# Mutating a minibinder for the ribonuclease P protein

The target is the ribonuclease P protein component from Gammaproteobacteria.

Target sequence: MLKQQRSAQQAQATLDTGFQRRHRLLNSADFKPVFETHPWKSSDRYLTVLAICNHKPAARLGMVFMKKRVKLAVQRNRLKRLTRHSFRFHKQQLAGLDLVVLARSGAAEASNPVLSRSLQKHWQRILKSKSLQSQSLK

Starting binder: QSRSEISKAFERLREEIRSFAERNEEDANGLLNLLDRIEANLDSDDDEKLDELFEELFTKYSKYFNDAFREFLFAFFDFDD

Here is the predicted structure of the unmutated complex.
Amino acid sequence: MLKQQRSAQQAQATLDTGFQRRHRLLNSADFKPVFETHPWKSSDRYLTVLAICNHKPAARLGMVFMKKRVKLAVQRNRLKRLTRHSFRFHKQQLAGLDLVVLARSGAAEASNPVLSRSLQKHWQRILKSKSLQSQSLK
Amino acid sequence: QSRSEISKAFERLREEIRSFAERNEEDANGLLNLLDRIEANLDSDDDEKLDELFEELFTKYSKYFNDAFREFLFAFFDFDD
Repeated sequence: MLKQQRSAQQAQATLDTGFQRRHRLLNSADFKPVFETHPWKSSDRYLTVLAICNHKPAARLGMVFMKKRVKLAVQRNRLKRLTRHSFRFHKQQLAGLDLVVLARSGAAEASNPVLSRSLQKHWQRILKSKSLQSQSLK
Repeated sequence: QSRSEISKAFERLREEIRSFAERNEEDANGLLNLLDRIEANLDSDDDEKLDELFEELFTKYSKYFNDAFREFLFAFFDFDD
């Protein structure tokens, strides 16, 4: 009884705290501001990235798949892994942003190098747009 | 994503758009036209067309996103699965 409780609580705490919460958009309330507050945007045939300032020390990432197009779990998991890897590589530069990555119709069939290059370009375009807008604010 | 849920999502969003049309008729008409085009293309083999239409929605009309828009988007998109 006691061992079973500790093991379940430790597993739950590991899964529910730390990495996933700190760096994930988890629910509609997290996603709503990104869509509603005039986000910075970068898009190509594979992916669209939206971003806003989150007023937090860490970057947060959400991913969105159109149900009709990314039906296979293996394709969703591949896209998640590639996007999270690219995000983590750039997370220091992306700090303070909430970002949503929308998978477009080309994403599921695109190669890993193509998607990785697309993500890298999107991060840089978002950062450039943020920098230009900051220079024009009061 | 049942056809009934999708139809209800369009209906609720169209009602919301009409409710603000007096404040910005040009945007309301453009958005209603965009929803008509999205709905017409849901079963199309032209996947790039539907991508373009949703991209227009996200980039041109994001300032109108509210609870009705959020419910509409959840009818079509899975978030962080």

All structures and outcomes here are computed predictions, not measurements, and real binding may differ.

## The binder's helices

Q: Binder residue I6, in helix 1, has no steady target contact. Will I6R let the binder engage the target more strongly?

A: No, it is predicted to bind about as strongly. R6 only grazes target K68. The starting binder remains the template, the best design so far, on which each round builds.

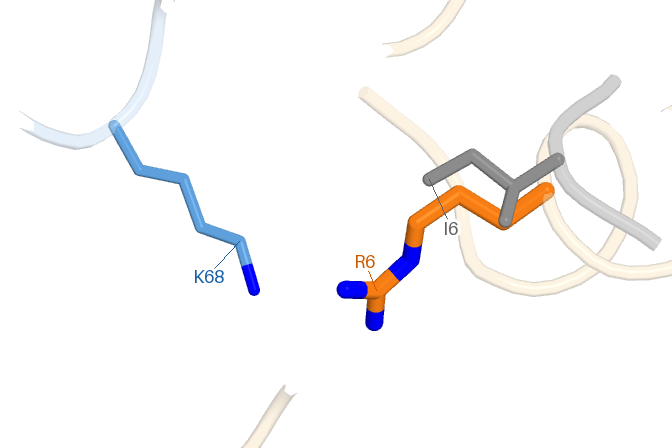
I6R near target K68, with the old side chain gray, the new one orange and target residues blue. These views use one predicted model apiece and draw its polar contacts as dashes; the text counts only contacts that most of the models share.

Q: E55, in helix 3, forms a salt bridge with target K41. What's the binding verdict on E55K?

A: Favorable: stronger predicted binding, so E55K enters the template. K55 rests against target H38, and the binder shifts, letting D47 hydrogen-bond to target S105 and T59 meet target E36. This new seating may outweigh the lost bridge.

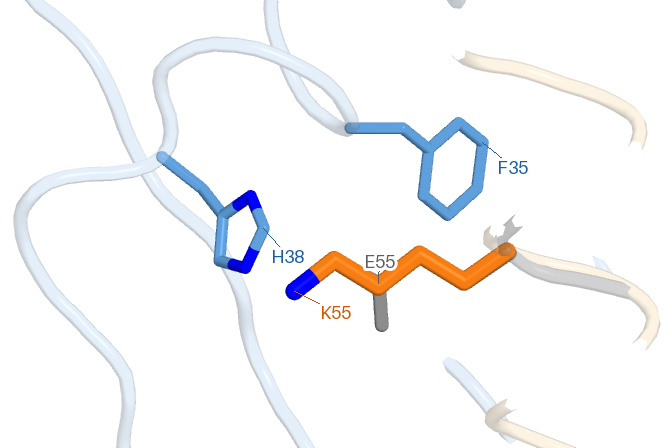
E55K with target F35 and H38, the old binder overlaid on the new pose.

## Helix 3 and the binder's C-terminal stretch

Q: D51 pairs with target R69, F76 shares a backbone hydrogen bond with target K67, and strand residue F79 contacts target V64 and K80. Would D51E, F76N and F79K likely compromise the binder's hold?

A: Yes, severely, the prediction suggests, and the template stays. The variant cannot be placed reliably, so its contacts are unknown. Making two aromatic positions polar may remove important packing, but no mutation is isolated.

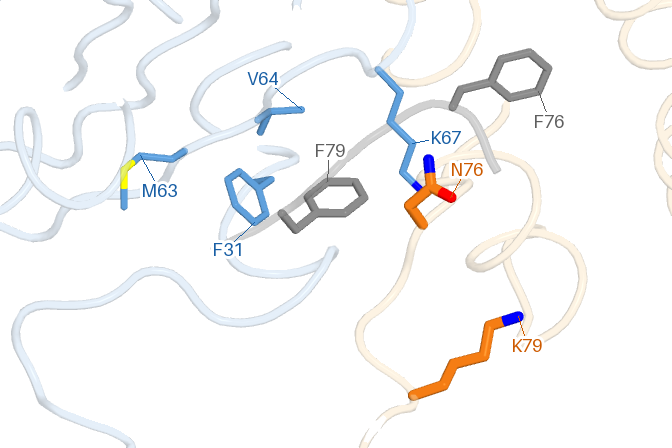
F76N and F79K overlaid on the earlier pose, with target F31, M63, V64 and K67.

Q: D51 pairs with target R69, F58 lies against target F35, and D78 bonds to target F65, R76 and K80. Will D51E, F58G and D78E strengthen engagement?

A: No, predicted binding is similar, and the template stays. In a shifted pose, E51 reaches target K41, T48 and R104, E78 keeps the aspartate's contacts, and G58 hardly meets target F35. New salt bridges may offset the lost ring.

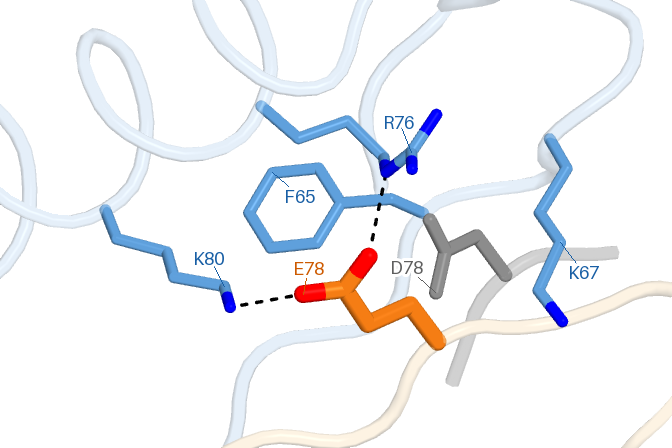
D78E with target F65, K67, R76 and K80.

Q: The terminal D81 only brushes target R24, K80 and R84. What's the verdict on D81Q?

A: Indifferent: no real change in predicted binding, so it is not kept. Q81 skims target R24 and R84, perhaps too loosely for the lost charge to matter.

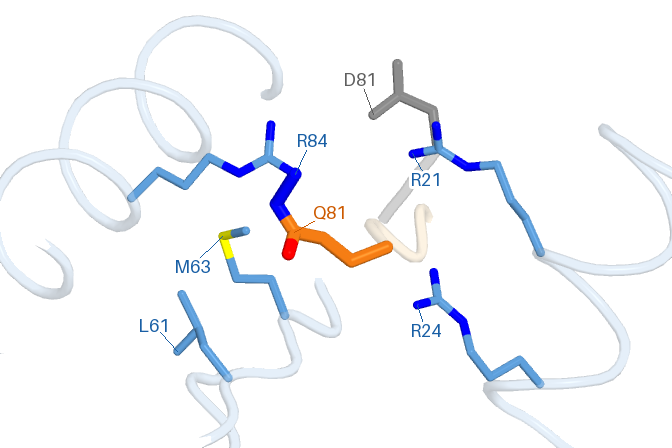
D81Q with target R21, R24, L61, M63 and R84, the old binder overlaid on the new pose.

## Along helix 3

Q: D47 forms a salt bridge with target R69 and a hydrogen bond with target S105, while binder loop residue F65 has no steady partner. Would D47I with F65L likely loosen the hold?

A: Yes, a large loss is predicted, and both are dropped. No dependable pose emerges. Isoleucine cannot reproduce the aspartate's polar bonds, a plausible cause, though F65L may contribute.

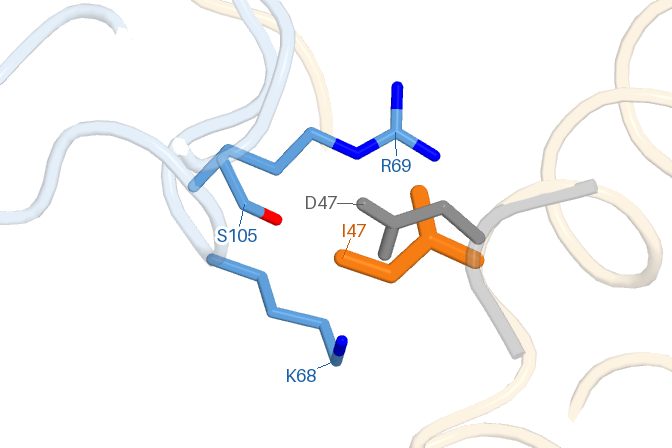
D47I overlaid on the earlier pose, with target K68, R69 and S105.

Q: D47 holds target R69 and S105, and F54 leans on target M66. Will D47L with F54Y make the binder engage more strongly?

A: No, far less strongly in the prediction, so the template stands. L47 lies against target K68 and R69 without the polar bonds, and Y54 still meets target M66. Losing the aspartate is again a likely cause, though it did not change alone.

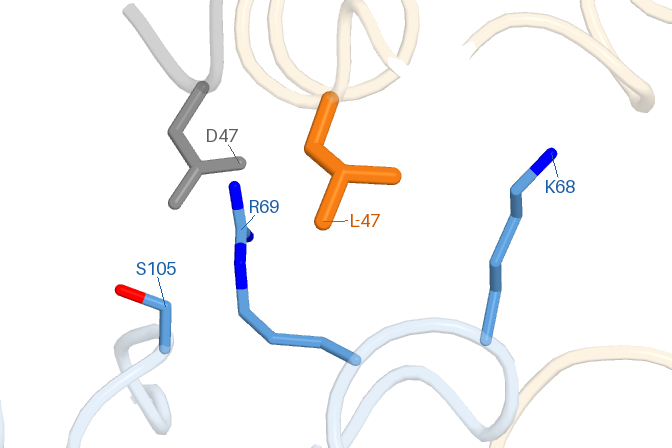
D47L with target K68, R69 and S105.

Q: I6 and E48 lack steady target contacts, and T59 touches target F35 and E36. What's the verdict on I6R, E48D and T59V?

A: Favorable: binding is predicted to strengthen, and all three join the template. D48 gains a salt bridge with target R104, V59 keeps the threonine's partners, and binder K55 now reaches target F35. R6 has no steady contact and was neutral alone, so the bridge or the more hydrophobic valine probably helps.

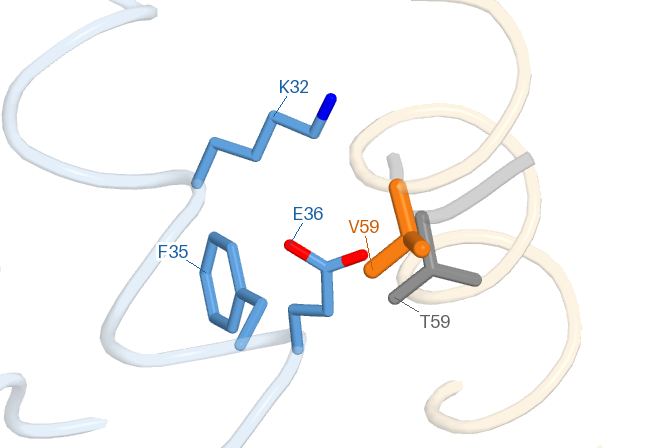
T59V with target K32, F35 and E36.

## The binder's strand and the interface edges

Q: N41 in helix 2 and D43 in the next loop lack steady contacts, while F79 touches target F31, V64 and K80. Would N41A, D43N and F79I likely compromise the hold?

A: Yes, it is expected to weaken, and none is kept. I79 still meets target F31 and V64, but the pose shifts. Contacts form at target K68, while the binder's tail loses packing against target M63 and a salt bridge to target K80. Isoleucine may seat the strand less well than a ring.

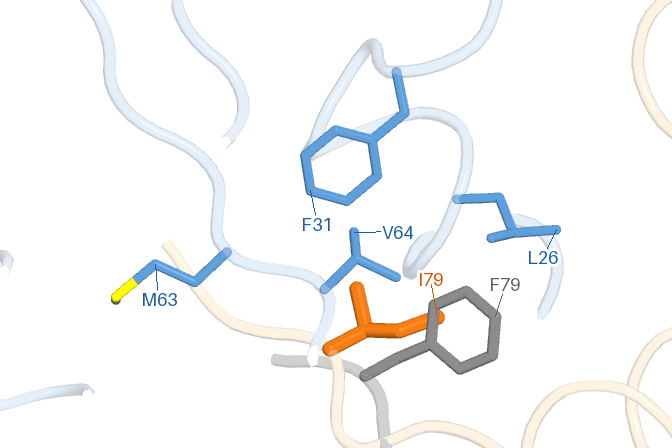
F79I with target L26, F31, M63 and V64.

Q: E16, in helix 1, has no steady contact, and D81 now pairs with target K80. Will E16D with D81Q strengthen engagement?

A: Yes, stronger binding is predicted, and both enter the template. Q81 makes a backbone hydrogen bond to target R24, binder F58 gains target K32, and D16 has no steady partner. D81Q was neutral earlier, so the gain may depend on E16D or on the changed template.

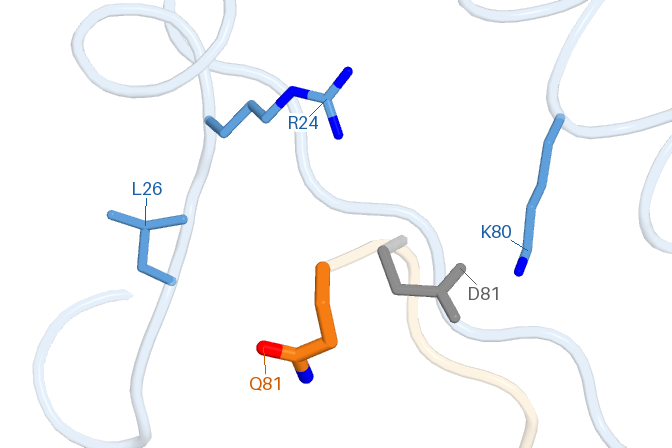
D81Q with target R24, L26 and K80.

Q: L42 in helix 2 grazes target K68, A75 in helix 4 grazes target K67, and F79 rests on target F31 and V64. What's the verdict on L42V, A75E and F79I?

A: Unfavorable: weaker predicted binding, leaving the template unchanged. All three keep their contacts, which therefore do not explain the loss. F79I recurs in a weaker variant, but again in company.

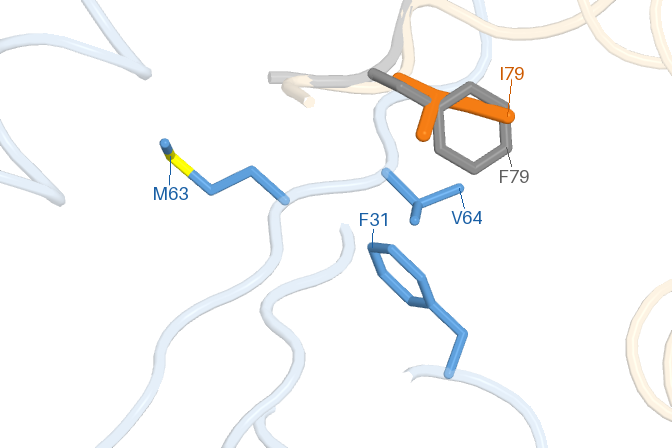
F79I with target F31, M63 and V64.

## Around target F35 and K67

Q: R6 brushes target K68, and K55 lies against target F35 and H38, near the like charge of target K41. Would R6A with K55Y likely compromise the hold?

A: Yes, the modelled hold is far weaker, and neither is kept. A6 has no steady contact, while Y55 meets target F35, L50 and L102. Binder F65 and F79 lose target S28 and F31, respectively, so the bulky tyrosine may gain local packing at a cost elsewhere.

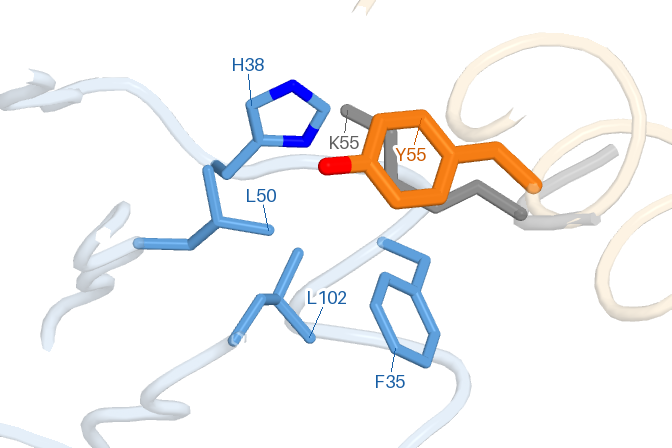
K55Y with target F35, H38, L50 and L102.

Q: F76, in helix 4, bonds backbone to backbone with target K67. Will F76I let the binder engage more strongly?

A: No, predicted binding is far weaker, so F76 stays. The backbone bond survives, but binder F58 loses target S28 and F31. The ring may support the binder's own packing in a way that β-branched isoleucine cannot.

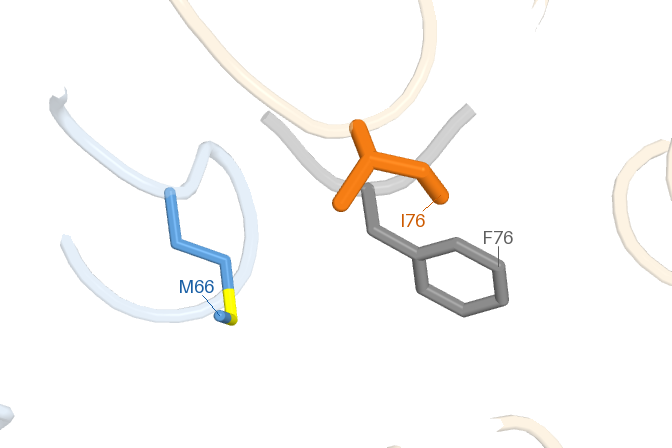
F76I with target M66.

Q: L42 makes only glancing contact with target K68. What's the verdict on L42V alone?

A: Unfavorable: weaker binding is expected, so L42 stays. V42 still grazes target K68, but binder F79 loses target F31. Valine, shorter and less suited to helices, may disturb the fold that positions the strand.

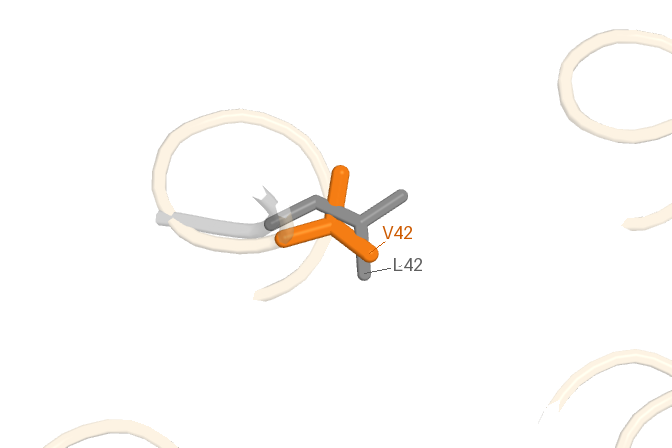
L42V, the old binder overlaid on the new pose, with no target residue close enough to draw.

Q: A75 brushes target K67, F76 bonds to that residue's backbone, and F79 sits on target F31 and V64. Would A75E, F76I and F79I likely loosen the hold?

A: Yes, greatly in the prediction, and the template stands. E75 gains a backbone hydrogen bond to target K67, but I76 and I79 scarcely reach the target, and binder F77 loses target V64. F76I, damaging alone, could explain much of this.

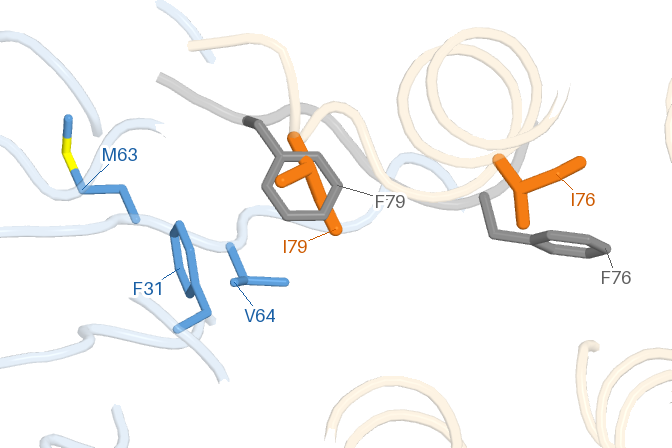
F79I and F76I with target F31, M63 and V64.

Q: D43 grazes target K68, F58 covers target S28, F31, K32 and F35, and F79 meets target F31 and V64. Will D43Y, F58Y and F79T strengthen engagement?

A: No, computed binding is far weaker, and none is kept. Y43 remains marginal, Y58 loses target K32, and T79 only skims target M63. Binder D80 also loses its backbone bond to target M63, suggesting that small, polar threonine anchors the strand poorly, though the other mutations may contribute.

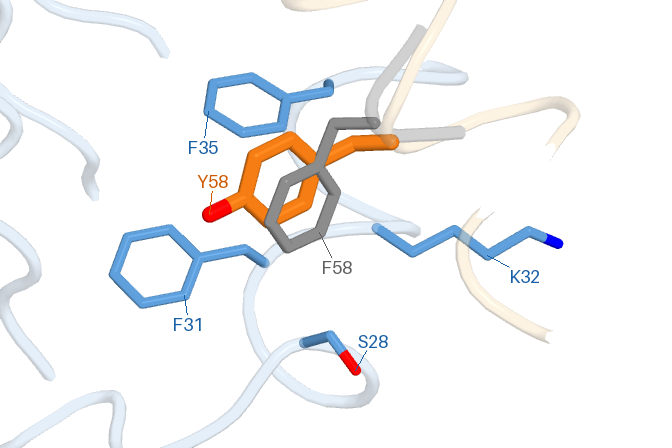
F58Y with target S28, F31, K32 and F35.

## The whole interface

The best design carries I6R, E16D, E48D, E55K, T59V and D81Q, and is predicted to bind far better than the starting binder.

Final sequence: QSRSERSKAFERLREDIRSFAERNEEDANGLLNLLDRIEANLDSDDDDKLDELFKELFVKYSKYFNDAFREFLFAFFDFDQ

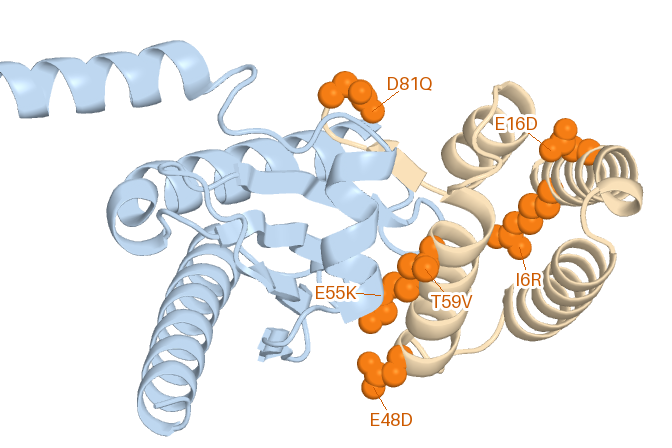
The final complex, with the target pale blue, the binder pale orange and side chains that differ from the start as orange spheres.

The predictions favor acidic side chains facing the target's basic ones: binder D47 and D51 at target R69, D48 at target R104, D78 at target R76 and K80, and D80 at target R24 and R84. Charge is not the whole story, since lysine outperforms glutamate at binder position 55 despite nearby target K41.

They also favor backbone pairing of binder positions 76, 78 and 80 with target K67, F65 and M63, supported by hydrophobic packing. Binder F54 and F77 cover target M66, F79 covers target F31 and V64, and F58 and V59 meet target F35, although one combination tolerates glycine at 58.

In the binder, the predictions argue most directly against F76I and L42V. With less certainty, because these came alongside other mutations, they also disfavor hydrophobic residues at 47, tyrosine at 55 and giving up the ring at 79.